# Mutating a nanobody against small, acid-soluble spore protein H 1

The target was small, acid-soluble spore protein H 1 from Clostridium botulinum.

Target sequence: MDASRASQLINSKASYVYCKGKPVIIKSVDESSKMATVQSVDNGATMIAPLNDIRESGVINNQNS

Starting nanobody, numbered sequentially along the chain: EVQLVESGGGLVQPGGSLTLSCAASGFRVSTSFMAWYRQAPGKKRELVAYITSGGETDYMDSVKGRFTISRDNAKNSVYLQMNSLRAEDTAVYYCAKHDAVLIDGTWRPKTYWGQGTLVTVSS

Modelled complex:
């Protein structure tokens, strides 16, 4: 995910984003390191992830399995 | 006080190997998100590899299979083993510690950087 777009989505609940297929809320973005702080929607845990691991509005495999 | 001191950079021929070290103080690497970055002249700083507090590792595509990040919790140090070096790997390499802090109800990133160590790959 682009850093400018990730910053626009901080605390957004109108469009969910995903980190490696799991729903997260972006809490902060560091453009210089290209890292984000995200909070898991499922359990509320806060974690650090690279922006390249974060995608917006994607559905991994449409959950057919 | 958080401090990160990189070492191990130098001049190496293509196909060669180097091991970078990052000696940490003021915190424990075993409970931290640690990363290596690099910046070539005139280019943006890019993520090379990271290791999570739980010990999970990942690499950017350009270095997968050639570079290995590791840590030694007893020495409080992080390493980057670089093999099969190429000219495009020439850069200043930085060790980083990533934190997130809650200030006035707002999450803010906090990144600590080392001073960098130069790696030159030249035929």
């Amino acid at each position: 995910m682009d850093a400018s777009r990730a910053s626009q989505l901080i605390n957004s609940k109108a469009s969910y984003v995903y980190c490696k297929g799991k729903p997260v809320i972006i809490k902060s973005v560091d453009e210089s390191s290209k890292m984000a702080t995200v909070q898991s929607v499922d359990n509320g845990a806060t974690m650090i992830a690279p922006l390249n691991d974060i995608r917006e509005s994607g559905v991994i495999n449409n959950q057919n399995s | 006080e958080v401090q990160l001191v990189e070492s191990g950079g130098g001049l190496v021929q293509p196909g060669g190997s180097l091991t970078l070290s990052c000696a940490a103080s003021g915190f424990r690497v075993s409970t931290s998100f640690m990363a290596w970055y690099r910046q070539a002249p005139g280019k943006k700083r890019e993520l090379v590899a990271y290791i999570t507090s739980g010990g999970e590792t990942d690499y950017m595509d350009s270095v997968k299979g050639r570079f290995t990040i590791s840590r030694d919790n007893a020495k409080n140090s992080v390493y980057l083993q670089m093999n099969s070096l190429r000219a495009e790997d020439t850069a200043v390499y930085y060790c980083a510690k990533h934190d997130a802090v809650l200030i006035d109800g707002t999450w803010r990133p906090k990144t600590y950087w080392g001073q960098g160590t130069l790696v030159t790959v030249s035929s």

All structures and outcomes were computed predictions, and none was measured in a laboratory.

## 1. T111S

The first variant replaced T111, in the binder's CDR3 loop, with the smaller serine. The starting design could not be placed reliably on the target, so T111 had no assignable partners. The variant scored just as poorly and also lacked a dependable pose, leaving the starting design as the template.

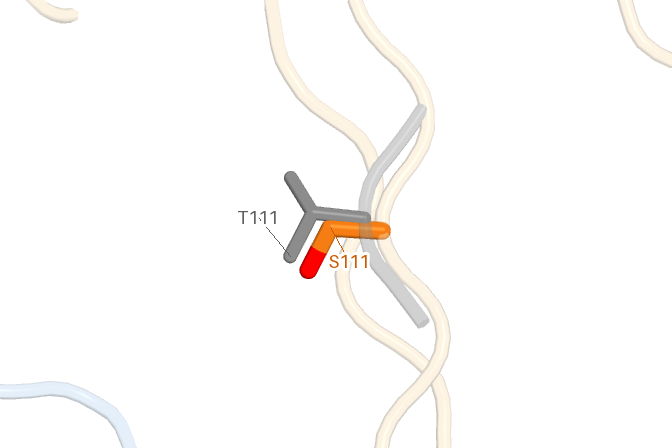
T111S, with the old binder laid onto the new pose and no target residue near enough to draw; close-ups show old side chains in gray, new ones in orange and target residues in blue. Each close-up shows one of several predicted models, with close polar atoms joined by dashes; the discussion ignores those that don't recur across predictions.

## 2. F33Y and W107P

This variant added a hydroxyl to F33 in CDR1 and exchanged W107 in CDR3 for proline. Neither original residue had trustworthy contacts. The score was no better than the template's, and the binding mode remained uncertain, so the pair was set aside.

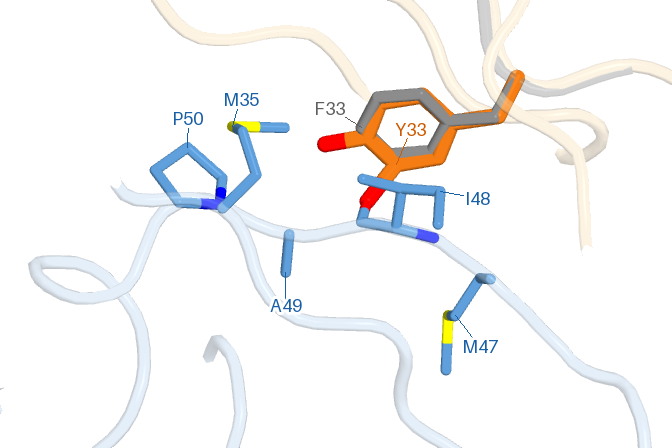
F33Y near target M35, M47, I48, A49 and P50, with the old binder laid onto the new pose.

## 3. R108N

R108N removed a positive charge from CDR3, at a position with no established partners. Predicted affinity stayed equally poor. The binder still had no reliable placement, and the template was retained.

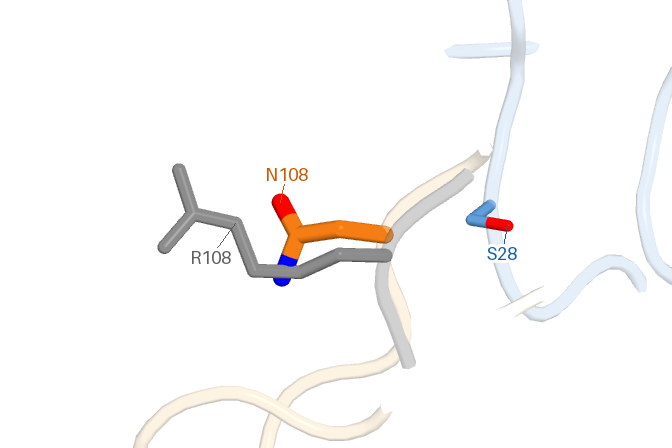
R108N beside target S28.

## 4. P109E

P109, another CDR3 residue with undefined contacts, became a more flexible, negatively charged glutamate. By the score, the variant was as poor as the template and was dropped. Without a credible pose, it said little about this position's preferences.

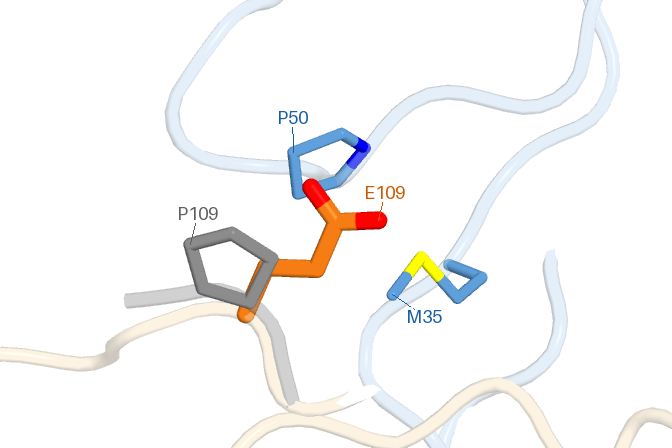
P109E near target M35 and P50, with the old binder laid onto the new pose.

## 5. W107P

W107, still without assignable contacts, was now mutated alone. Predicted affinity increased, and the variant became the template.

A defined pose emerged, with P107 resting against target K27, T37 and T46 and forming backbone hydrogen bonds to target S28 and T37. Removing the bulky tryptophan and restricting the backbone may have helped CDR3 lie along these strands. Variant 2 differed from this one only by F33Y, suggesting that tyrosine there had cancelled the benefit.

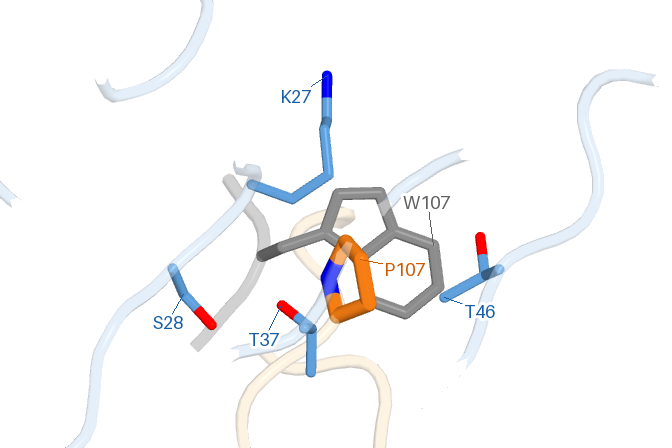
W107P with target K27, S28, T37 and T46.

## 6. H98F

H98 in CDR3, which touched target M35 and I48, became phenylalanine. Predicted affinity was essentially unchanged, and the template kept histidine.

F98 preserved both contacts and reached target S33, while binder A100 gained contact with target I48. Either ring apparently suited this hydrophobic patch, and the extra contacts brought no clear advantage.

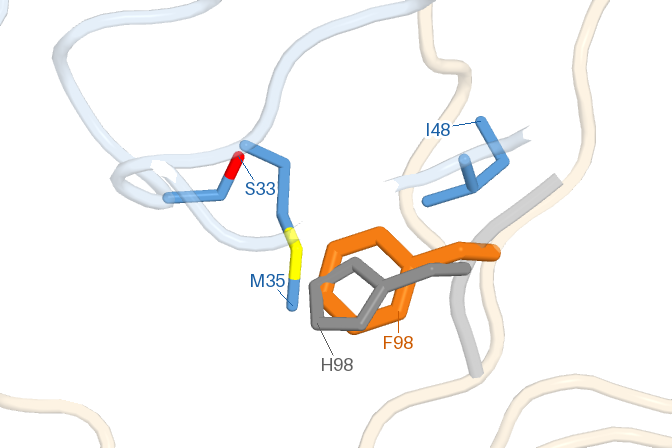
H98F with target S33, M35 and I48.

## 7. F33V and P107H

Valine replaced F33, which lay against target M35, I48 and P50, and histidine replaced P107, beside target K27, T37 and T46. The variant scored about level with the template and was not adopted.

V33 retained only target I48. H107 lost target K27 but kept its other contacts, including the backbone hydrogen bonds. Binder R108 and P109 gained contact with target S28, and the salt bridge to target K20 passed from binder D58 to E56. Gains may have offset losses, although the two mutations' effects could not be separated.

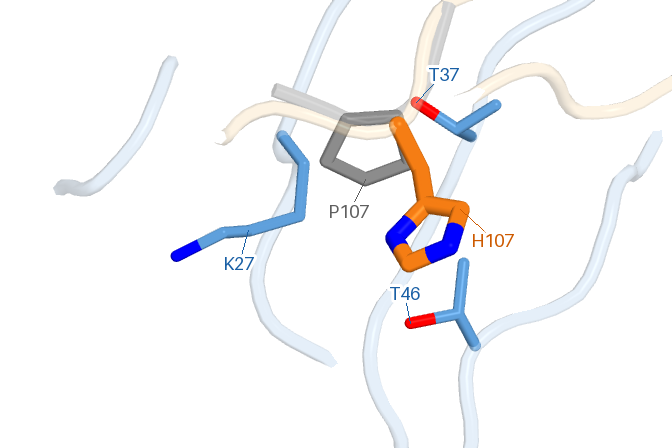
P107H with target K27, T37 and T46.

## 8. P107T

Threonine was next substituted for P107, the residue bridging target K27, S28, T37 and T46. This variant was inferior by the score, so proline stayed.

The binder could no longer be placed with confidence. Since histidine had been tolerated alongside F33V, proline was not indispensable; threonine's branching near the backbone may have disfavored the required loop shape.

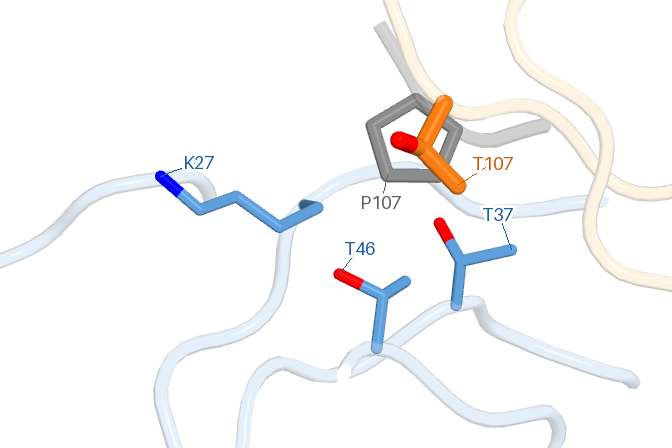
P107T with target K27, T37 and T46.

## 9. P109H and T111K

Two CDR3 side chains were enlarged together. P109 had contacted target D30, M35, A36 and T37, whereas T111 only grazed target D30 and S33. Predicted affinity decreased sharply, and both mutations were discarded.

No reliable pose remained. Crowding near target D30 was a possible cause, but neither mutation could be blamed individually.

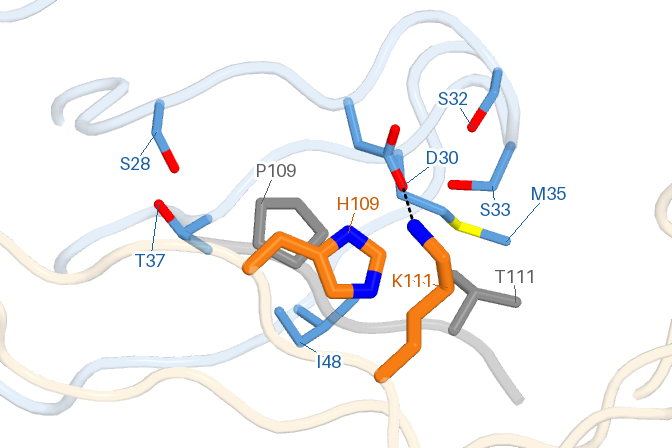
P109H and T111K with target S28, D30, S32, S33, M35, T37 and I48.

## 10. P109V

P109, seated on target D30, M35, A36 and T37, was changed to valine. The variant was far superior by the score and became the template, now carrying W107P and P109V.

V109 kept target D30, M35 and A36 but lost T37, while binder A100 came against target I48. These modest changes did not explain so large a gain. A compact hydrophobic residue without proline's backbone constraint may have let the loop settle better.

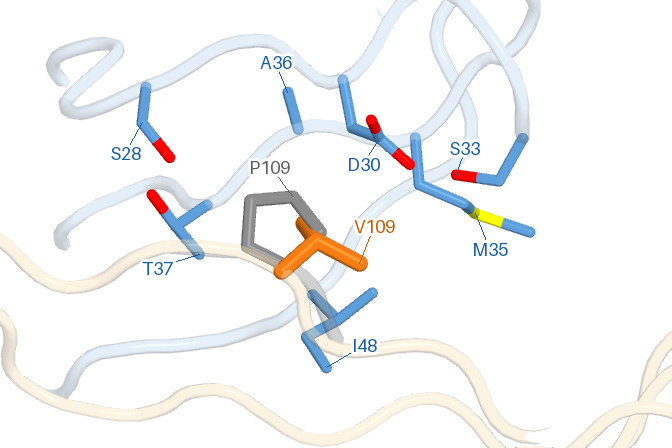
P109V with target S28, D30, S33, M35, A36, T37 and I48.

## 11. Y50R

Arginine replaced Y50 in CDR2, which hydrogen-bonded to target K20 and D53 and leaned on target P50. A large decrease in predicted affinity followed, and tyrosine was retained.

R50 still touched target P50 and formed a salt bridge with target D53, but brought its positive charge close to target K20. In the binder framework, Y37 lost its hydrogen bond and packing with target S33, and L47 lost target M35. Repulsion and disturbed framework contacts probably outweighed the new salt bridge.

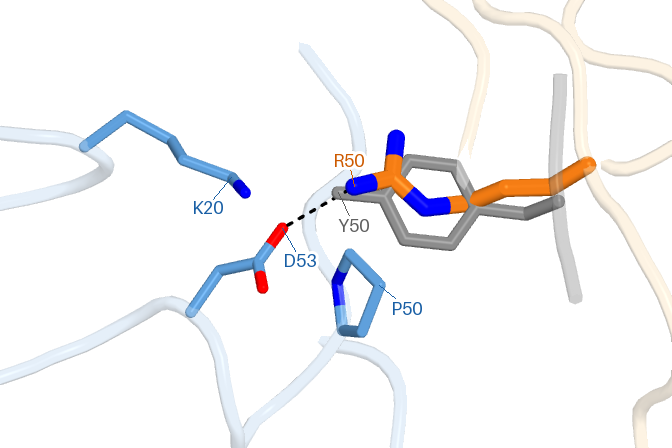
Y50R with target K20, P50 and D53.

## 12. D58H

D58 in CDR2 formed a salt bridge with target K20 while lying near the like-charged target D53. Changing it to histidine decreased predicted affinity, so the template stood.

H58 touched and hydrogen-bonded to target K20, but the salt bridge was gone, as was the hydrogen bond from binder Y50 to that lysine. These interactions were apparently worth more than relief from the neighboring negative charge.

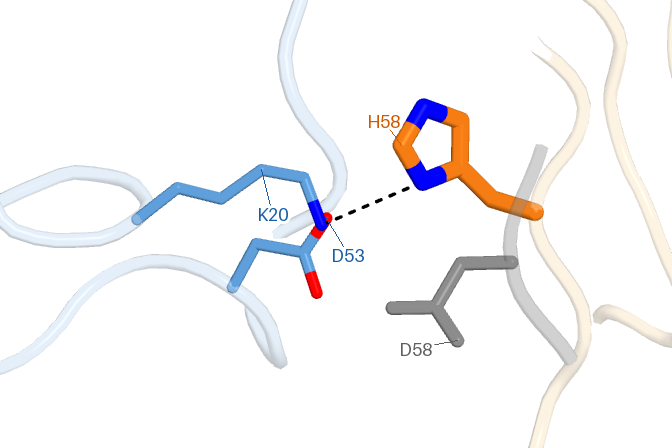
D58H with target K20 and D53.

## 13. A100I and V109T

In CDR3, isoleucine replaced A100, which touched target I48, and threonine replaced V109, which touched target D30, M35 and A36. The combination proved inferior by the score and was not carried forward.

I100 reached target T46, M47 and I48, but T109 made only glancing contacts. Binder H98 also lost target I48, and binder P107 lost target T37. Exchanging a valine methyl for a hydroxyl may have weakened hydrophobic packing, though this variant did not isolate that effect.

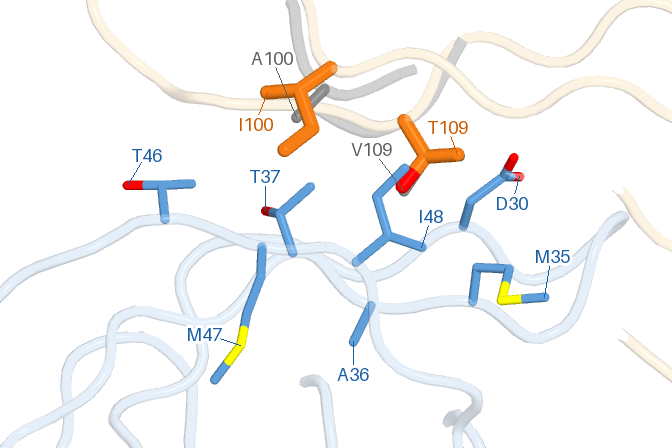
V109T and A100I with target D30, M35, A36, T37, T46, M47 and I48.

## 14. D99M and A100I

Here A100I was paired with methionine at the adjacent CDR3 position. D99 had only brushed target I48, against which A100 rested. Predicted affinity increased slightly, and both mutations entered the template.

M99 remained marginal to the interface, whereas I100 spread across target T37, T46, M47 and I48. Binder H98 lost target I48, and binder V109 lost target D30. Broader packing by isoleucine was a plausible source of the gain, but removing the charge at position 99 could also have contributed.

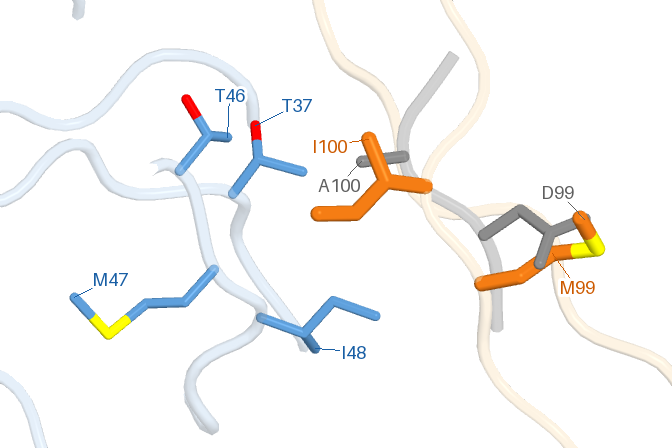
A100I and D99M with target T37, T46, M47 and I48.

## 15. H98N

H98, now packing only against target M35, was replaced by the smaller asparagine. The variant was slightly inferior by the score, and histidine remained.

N98 still touched target M35, but a backbone hydrogen bond between binder framework residue R45 and target K34 disappeared. Together with the earlier tolerance of phenylalanine, this suggested a mild preference for a ring.

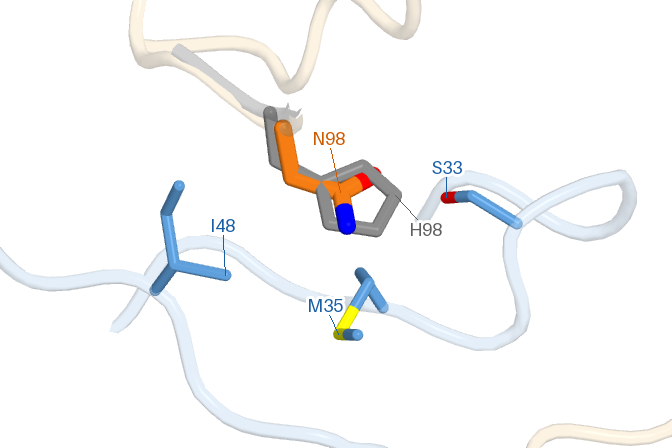
H98N with target S33, M35 and I48.

## 16. Y50L and R108Y

Leucine replaced Y50, the partner of target K20, P50 and D53, while tyrosine replaced R108, which skimmed target S28 and T37. Predicted affinity decreased greatly, and the template was kept.

The binder adopted a different pose, with L50 against target T37 and Y108 just reaching target P50. Losing the Y50 hydrogen bonds was a likely cause, consistent with Y50R, although R108Y could have shared responsibility.

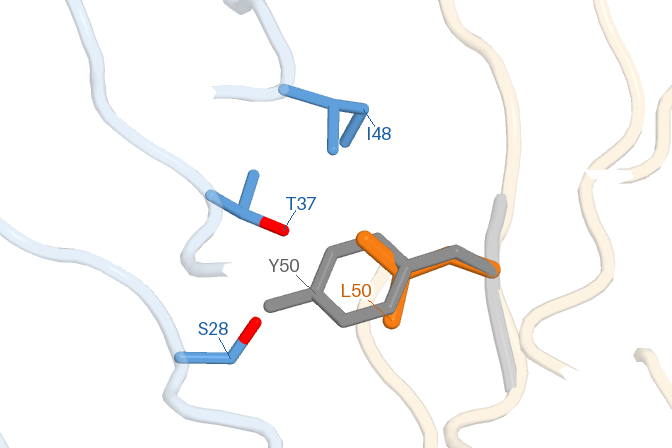
Y50L near target S28, T37 and I48, with the old binder laid onto the new pose.

## The resulting design and the target's preferences

The best design was variant 14, carrying D99M, A100I, W107P and P109V. It was far superior to the start by the score, and its interface was confidently predicted.

Final sequence: EVQLVESGGGLVQPGGSLTLSCAASGFRVSTSFMAWYRQAPGKKRELVAYITSGGETDYMDSVKGRFTISRDNAKNSVYLQMNSLRAEDTAVYYCAKHMIVLIDGTPRVKTYWGQGTLVTVSS

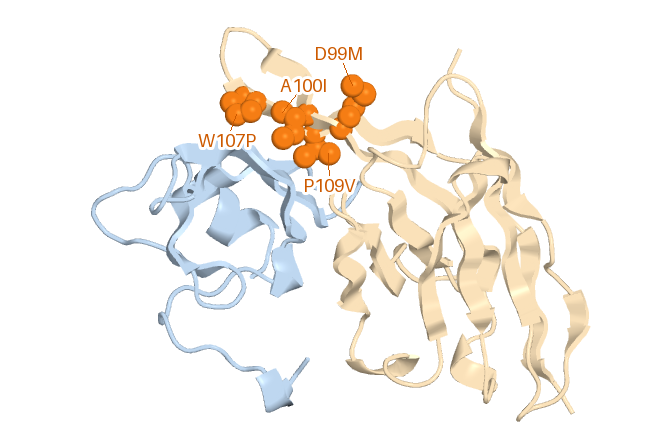
The final complex, with the target in pale blue, the binder in pale orange and side chains that differ from the start as orange spheres.

The predictions favored a CDR3 lying across the target's strands. Binder P107 combined packing with backbone hydrogen bonds to target S28 and T37, and the compact, nonpolar V109 covered target M35 and A36. Smaller preferences were for a ring at binder position 98 and for I100 paired with M99.

Outside CDR3, binder F33 and L47 covered the hydrophobic patch of target M35, I48 and P50, while framework Y37, R45 and W113 engaged target S33 and K34. The oppositely charged target K20 and D53 were best served by a neutral, hydrogen-bonding tyrosine at binder position 50, with aspartate at 58 pairing with the lysine.

In the binder, the predictions argued against tryptophan or threonine at 107, tyrosine at 33, arginine at 50 and histidine at 58. Histidine or threonine at 109 and leucine at 50 were also suspect, although each was tested only alongside another mutation.